# Mutating a nanobody against a lipoate–protein ligase

The target is a lipoate–protein ligase from the TACK group, possibly a single domain of it.

Target sequence: MRRTSMGKTLKVEMTMNVSEGRIVNVTISGDFFAYPSETLEELELEIRGKTVEEALKIIDDYEGRVKLVGASLQDVKQLIQQAGREKPDRKSPA

Starting nanobody, numbered sequentially rather than by an antibody scheme: QVQLQESGGGLVQAGGSLRLSCAASGSTSSISGMGWYRQAPGKEREFVAGIARDGDTLYADSVKGRFTISRDNDTVYLQMNSLKPEDTAVYYCAAQQFSPSGPSRLKVYWGQGTQVTVSS

Predicted structure:
């Protein structure tokens, strides 16, 4: 089930397996600079298959591995928590 | 596709200044941030400075206090002051853009580079 959370400079799109309470996919995007740039995709891949609580701990581990400019990993955590509590989007692309 | 063109490189004495420019063209509306990297002969490419769309900046420790990155729409600048011989490198502009789909969500585009040479 696809869910979207938005902040000022960030968007989190998240697909969840509702019966298991686990994240199938997450996409983090927005108006920010990431350094190193490839590390954000690594974070997204590591979150797959995890619960929201597990994902928040993983994001904490990334605080020293990637720097965001114009956004923060704490903002990402807040948006993931918000997406975990929101209703699915009305249309879910395959 | 995004195309980047650097300019402003050259030869300068130690202690001098240079200003690099990088103009982005093409599909630029979704550029989320831009930055500068450099590569000296025999070394790996290293991050120099980055700037987000809202103007927030990040600098490598080796250039803090000497270099200033700024952005005007799709053009990014690097003001380089108090230059040292160790700053000698090819400087590359980079632009970051989120792909609408696919596994490579954050695309990075590179310029061809501009040579900066700092003589002692």
């Amino acid at each position: 089930m696809r869910r979207t959370s938005m902040g000022k400079t960030l968007k989190v799109e998240m697909t969840m397996n509702v019966s298991e309470g686990r994240i199938v996919n997450v996409t983090i995007s927005g108006d920010f600079f990431a350094y190193p740039s490839e590390t954000l995709e690594e974070l997204e891949l590591e979150i797959r298959g995890k619960t929201v609580e597990e994902a928040l701990k993983i994001i904490d581990d990334y605080e020293g591995r990637v720097k965001l400019v114009g956004a923060s990993l704490q903002d990402v955590k807040q948006l993931i928590q918000q997406a975990g509590r929101e209703k699915p989007d009305r249309k879910s692309p395959a | 596709q995004v195309q980047l063109q650097e300019s402003g490189g050259g030869l300068v004495q130690a202690g001098g200044s240079l200003r690099l420019s990088c103009a982005a063209s093409g599909s630029t509306s979704s550029i989320s941030g831009m930055g500068w990297y450099r590569q000296a002969p025999g070394k790996e490419r290293e991050f120099v400075a980055g700037i987000a769309r809202d103007g927030d900046t990040l600098y490598a420790d080796s250039v803090k206090g000497r270099f200033t990155i700024s952005r005007d729409n799709d053009t990014v600048y690097l003001q380089m002051n108090s230059l040292k011989p160790e700053d000698t490198a090819v400087y590359y502009c980079a632009a970051q853009q989120f792909s609408p789909s696919g596994p490579s969500r954050l695309k990075v585009y590179w310029g061809q580079g501009t040579q900066v040479t700092v003589s002692s």

All structures and binding changes here are computed predictions, not lab measurements.

## 1. R53Y, D54S, D56Q, F98S

This variant ranks far worse than the starting design, and the model cannot place it reliably. In CDR2, R53Y removes a salt bridge to target D31, while D54S and D56Q alter residues near target G70. In CDR3, F98S removes a ring lying against target S29, G30, F32 and L40. Losing that nonpolar surface is a plausible cause, though it isn't isolated.

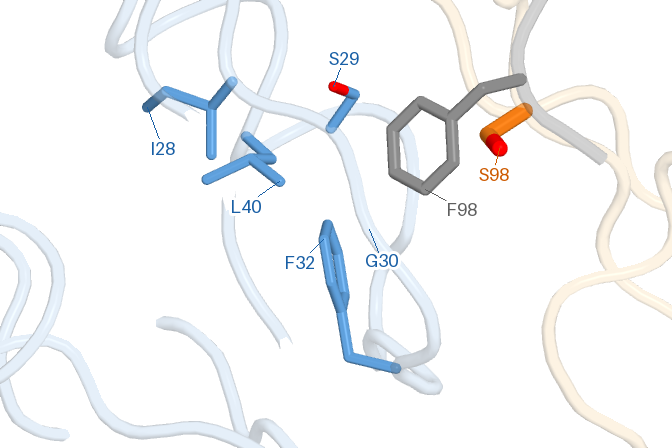
F98S near target S29, G30, F32 and L40, with the old side chain gray, the new one orange and target residues blue. In every panel, a dashed line is a polar contact in that particular model; the text goes by what most predictions agree on, which may be fewer bonds.

## 2. G50R

The predicted effect is strongly negative, with no dependable binding mode. G50 in CDR2 only grazes target F33. Glycine has no side chain, so a long, charged arginine probably finds no room beside that ring.

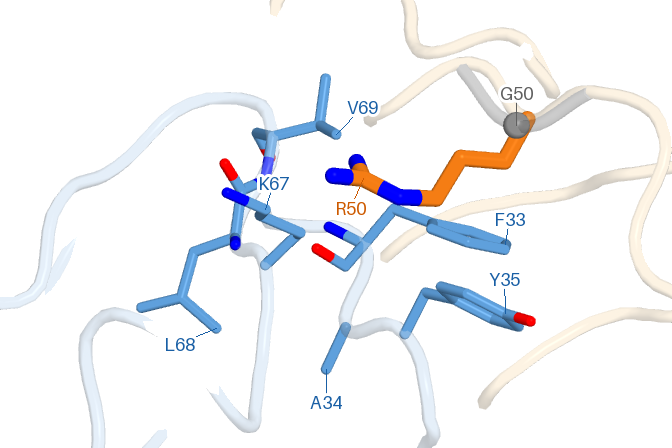
G50R overlaid on the earlier pose, near target F33, Y35 and V69.

## 3. R53Q, T57A, F98W, G102Y

These mutations are predicted to stabilize the complex, and the variant becomes the working design. W98 keeps the contacts with target S29, F32 and L40, and trades target G30 for A34 and S37. Its larger ring may cover this patch better, though it can't take sole credit.

Q53 stays against target D31 without the salt bridge, and binder D56 loosens from target G70. A57 remains marginal, and Y102 makes no lasting contact.

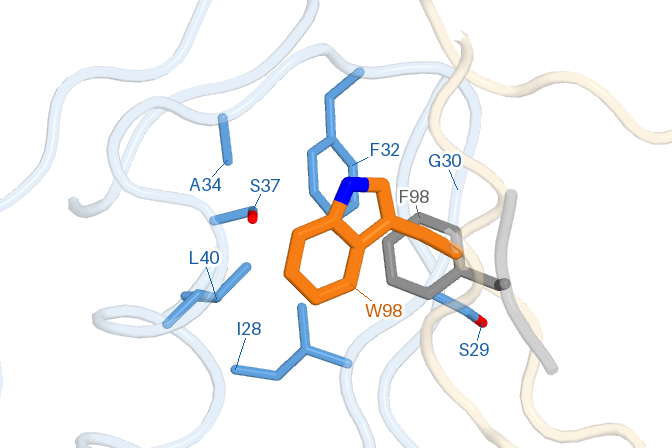
F98W with target S29, F32, A34, S37 and L40.

## 4. S32D, L58I

Expect a weaker binder than the working design. S32 in CDR1 hydrogen-bonds to the backbone of target G30, whereas D32 loses that bond and puts a negative charge beside target D31. I58 keeps leucine's contacts with target K67 and V69, so repulsion is the likelier culprit. New contacts from binder G33 and Y37 don't make up the loss.

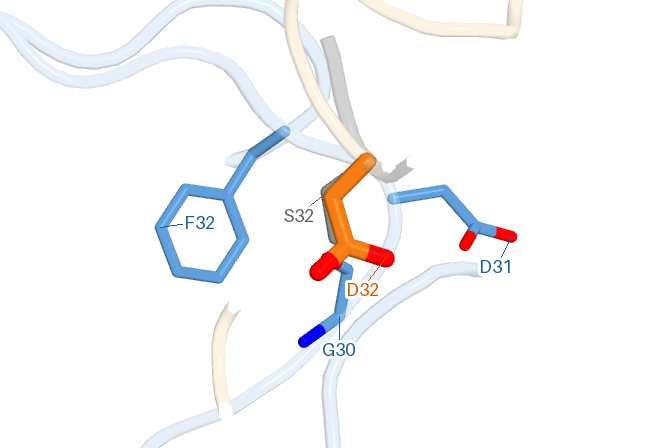
S32D beside target G30, D31 and F32.

## 5. G50S, R105Y

The pair ranks far worse, and its placement is uncertain. G50 lies at the edge of target F33 and V69, while R105 in CDR3 only brushes target E41 and E44. Even serine may crowd position 50, but the tyrosine could also be responsible.

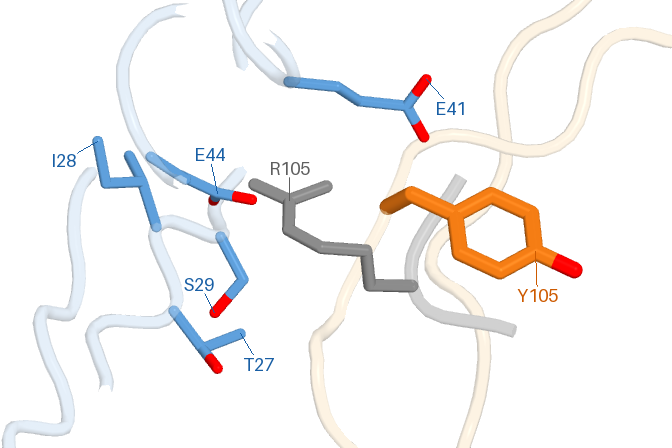
R105Y overlaid on the earlier pose, near target T27, E41 and E44.

## 6. G50R, L58M

This combination is predicted to destabilize the complex greatly, leaving no trustworthy structure. L58M changes the CDR2 side chain resting on target K67 and V69 but keeps it hydrophobic. G50R was damaging alone in the starting design, so it is the main suspect.

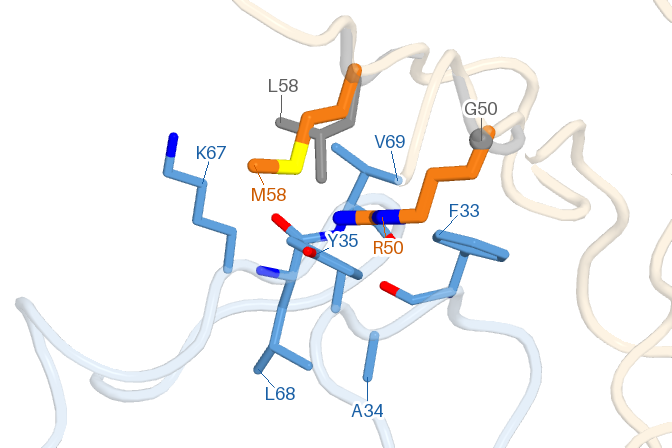
G50R and L58M overlaid on the earlier pose, near target F33, K67 and V69.

## 7. Q96F, P100Y

The variant is expected to be a much weaker binder, and the model settles on no clear pose. Q96 in CDR3 lies against target F33 and hydrogen-bonds to the backbone of target A34, which a phenylalanine side chain cannot do. P100 only skims target K11, E13, T27 and S29, but replacing proline may also reshape the loop.

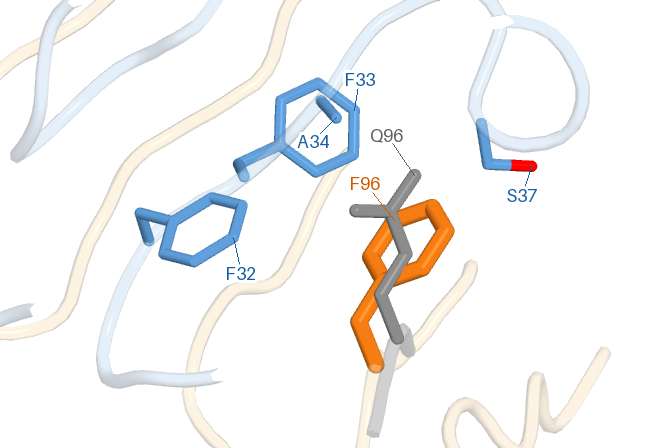
Q96F with target F32, F33, A34 and S37.

## 8. G35R, A52V, L58D, Q96P

Together these rank far worse, with no reliable complex to inspect. G35R in CDR1 adds bulk beside target F33, and A52V enlarges a CDR2 residue already touching target F32 and V69. L58D puts a charge against hydrophobic target V69, while Q96P removes the amide suited to bonding with target A34. Any of these could be enough.

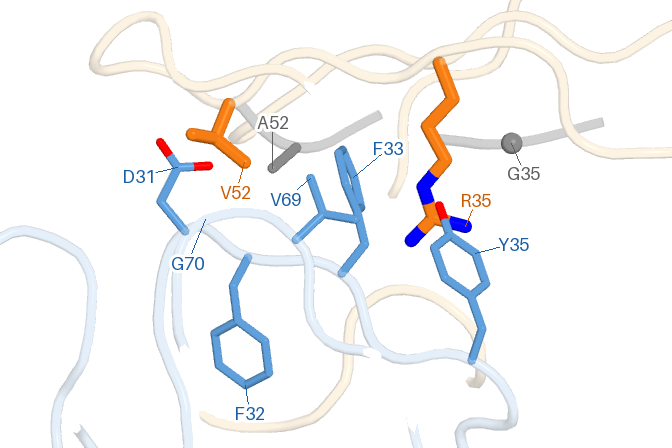
A52V and G35R near target F32, F33 and V69.

## 9. S104P

The predicted effect is positive, so P104 joins the working design. This CDR3 position had no consistent target contact, and proline now rests on target T27. Binder W98 also gains a hydrogen bond to the backbone of target G30, although binder R105 comes near the like-charged target R48. Proline restricts the backbone, so it may hold the loop in a favorable shape.

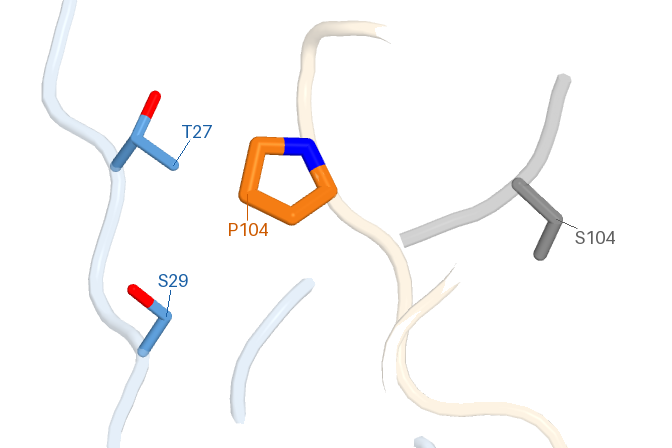
S104P near target T27 and S29, with the old binder overlaid on the new pose.

## 10. A57T, L58M, Q96Y, R105N

This set is predicted to destabilize the complex severely, and its geometry is unresolved. Q96Y replaces the residue bonded to target A34 with a bulky ring, and R105N removes salt bridges to target E41 and E44. A57T and L58M alter CDR2 near target V69. Position 96 is a recurring suspect, though it never changes alone.

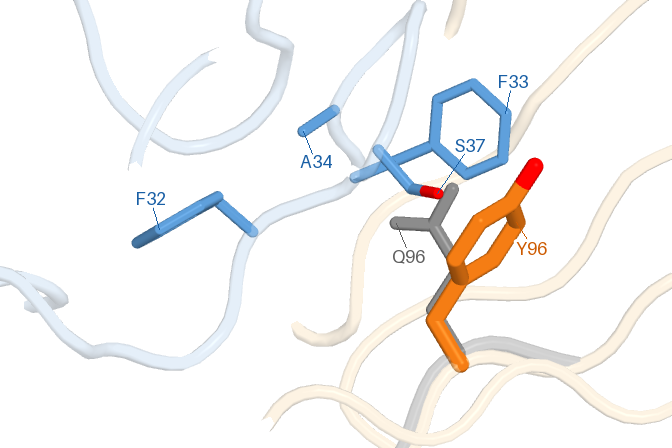
Q96Y overlaid on the earlier pose, near target F33 and A34.

## 11. D56E, L106N

This variant is expected to be a stronger binder and takes over as the working design. Where D56 made only glancing contact, the longer E56 lies against target V69 and hydrogen-bonds to the backbone of target G70. In CDR3, L106 touched target S37, whereas N106 contacts target E41 and hydrogen-bonds to target E44. An amide suits that acidic helix face, but either mutation could drive the gain.

Binder G33 and Q53 also gain backbone bonds to target F32 and D31, respectively, and the bond from binder S32 shifts from target F32 to G30. The P104 contact with target T27 and a W98 bond to target G30 drop out.

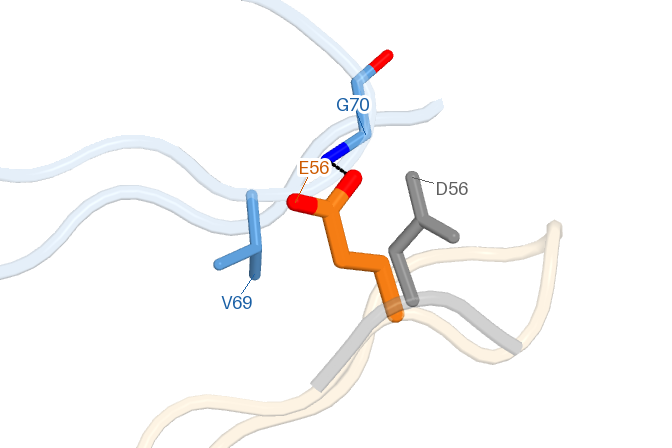
D56E with target V69 and G70.

## 12. G35D, I51T, Y102R, N106G

The predicted effect is sharply negative, and no convincing pose emerges. G35D and I51T put polar groups near the hydrophobic ring of target F33. N106G removes the hydrogen bond to target E44, while Y102R changes a residue with no regular target contact. The causes can't be separated.

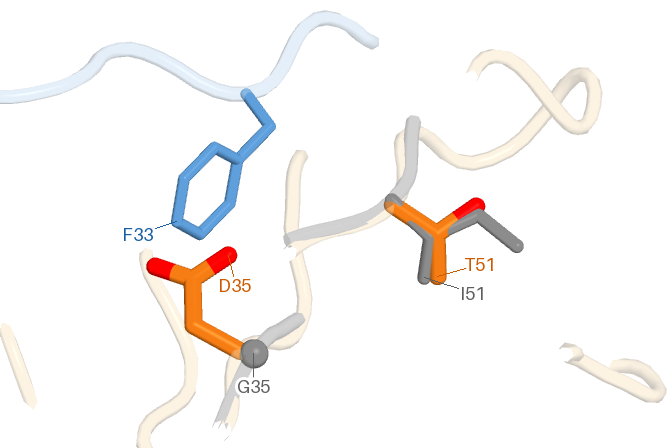
G35D and I51T overlaid on the earlier pose, beside target F33.

## 13. R105S

The variant ranks about the same, so the working design keeps R105. Serine gives up both the contact with target T27 and the salt bridge to target E44. Exposed salt bridges often add little because water competes for both charges. This suggests that losing arginine alone doesn't explain variants 5 and 10, although their backgrounds differ.

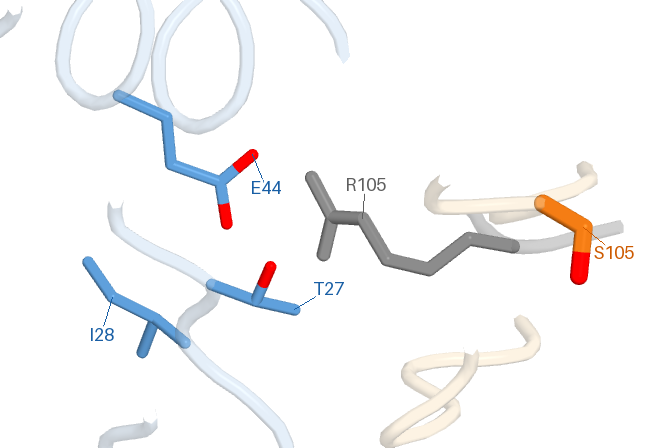
R105S near target T27, I28 and E44.

## 14. Q53R, W98F, Y102G, N106W

Here the expectation is a much weaker binder. W98 spanned target F32, A34, S37, L40 and E41 and made a backbone bond to target G30, but F98 touches only target S29. W106 loses the bond to target E44 and sits against target F32, possibly displacing residue 98.

R53 keeps glutamine's contacts with target D31, and position 102 still makes no stable contact. The damage therefore probably centers on positions 98 and 106.

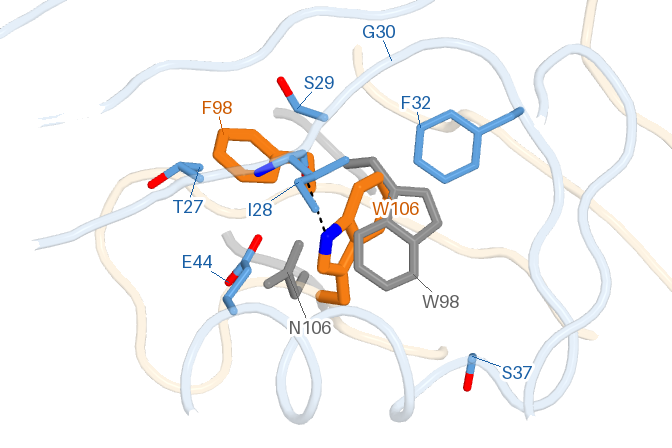
W98F and N106W near target S29, F32, S37 and E44.

## 15. G35R, I51V

These mutations rank far worse, and the model finds no credible arrangement. Both positions lightly touch target F33. I51V only trims a methyl group, so crowding by arginine is the more plausible explanation.

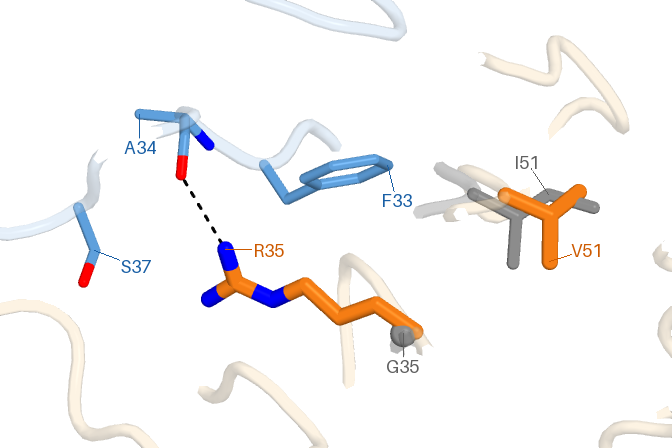
G35R and I51V near target F33, A34 and S37.

## 16. G35N, I51M, D54Y, L58S

The complex is predicted to be greatly destabilized, with no well-defined pose. G35N again adds a side chain beside target F33, where I51M changes another light contact. L58S removes hydrophobic surface from target K67 and V69, and D54Y adds bulk near target G70. The result fits a need for glycine at 35 without proving it.

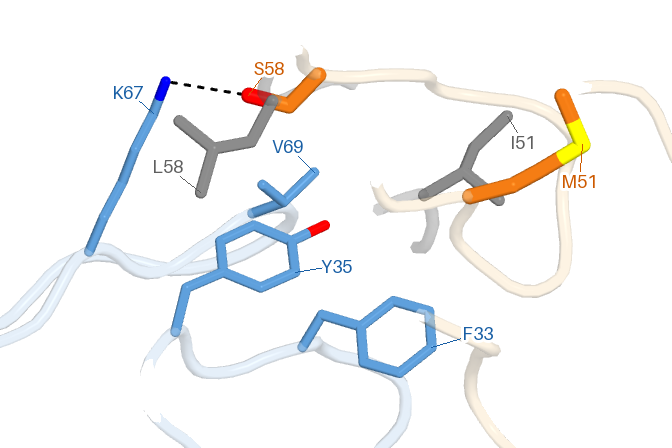
L58S and I51M with target F33, Y35, K67 and V69.

## 17. E56H

The predicted effect is roughly neutral, and E56 stays. Histidine loses the hydrogen bond to target G70 and only grazes target V69 and G70, while binder P100 gains a contact with target K11. The bond seems dispensable, which hints that L106N mattered more in variant 11.

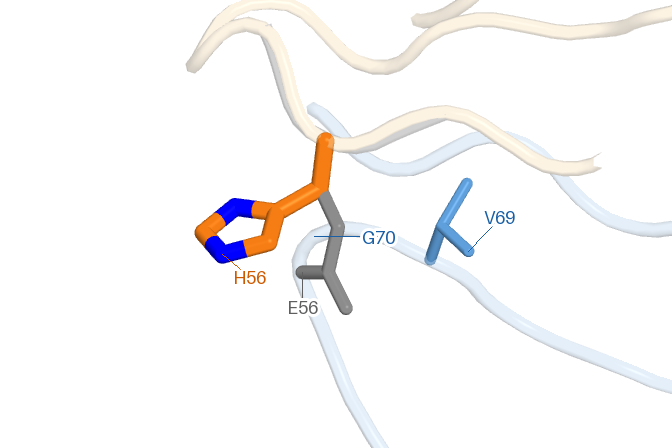
E56H beside target V69 and G70.

## What this target wants from a binder

The best design is variant 11, which carries R53Q, D56E, T57A, F98W, G102Y, S104P and L106N. It ranks far better than the start, and its interface is predicted with confidence.

Final sequence: QVQLQESGGGLVQAGGSLRLSCAASGSTSSISGMGWYRQAPGKEREFVAGIAQDGEALYADSVKGRFTISRDNDTVYLQMNSLKPEDTAVYYCAAQQWSPSYPPRNKVYWGQGTQVTVSS

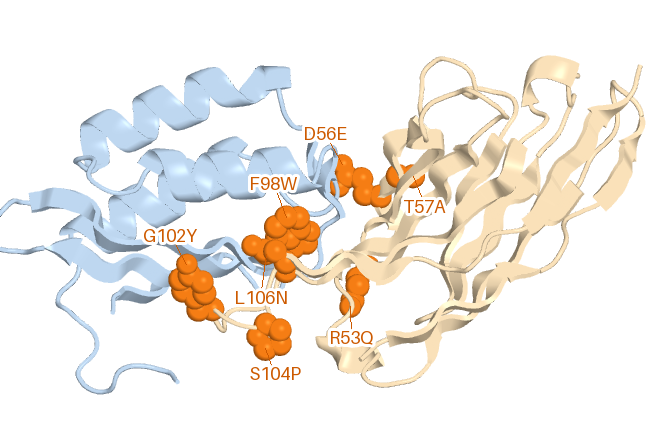
The final complex, with the target pale blue, the binder pale orange and side chains that differ from the start as orange spheres.

The predictions favor nonpolar coverage of target F32, F33, Y35 and V69. Binder Y37 and F47 in the framework supply aromatic rings, A52 a small side chain and L58 a larger hydrophobic one, all retained from the start. Binder S32, G33, Q53 and W98 hydrogen-bond along the backbone of target G30 to F32.

In CDR3, the favored combination is glutamine at 96 to bond with target A34, tryptophan at 98 to span target F32 and the neighboring helix, proline at 104, and asparagine at 106 facing target E41 and E44. Only the proline's benefit is shown in isolation. Positions 56 and 105 each tolerate the single mutation tested alone there.

The predictions argue against adding side chains at binder G35 or G50 beside target F33, placing an acid at binder position 32 next to target D31, replacing Q96, or making position 58 polar. Apart from G50R, these warnings rest on variants with several mutations.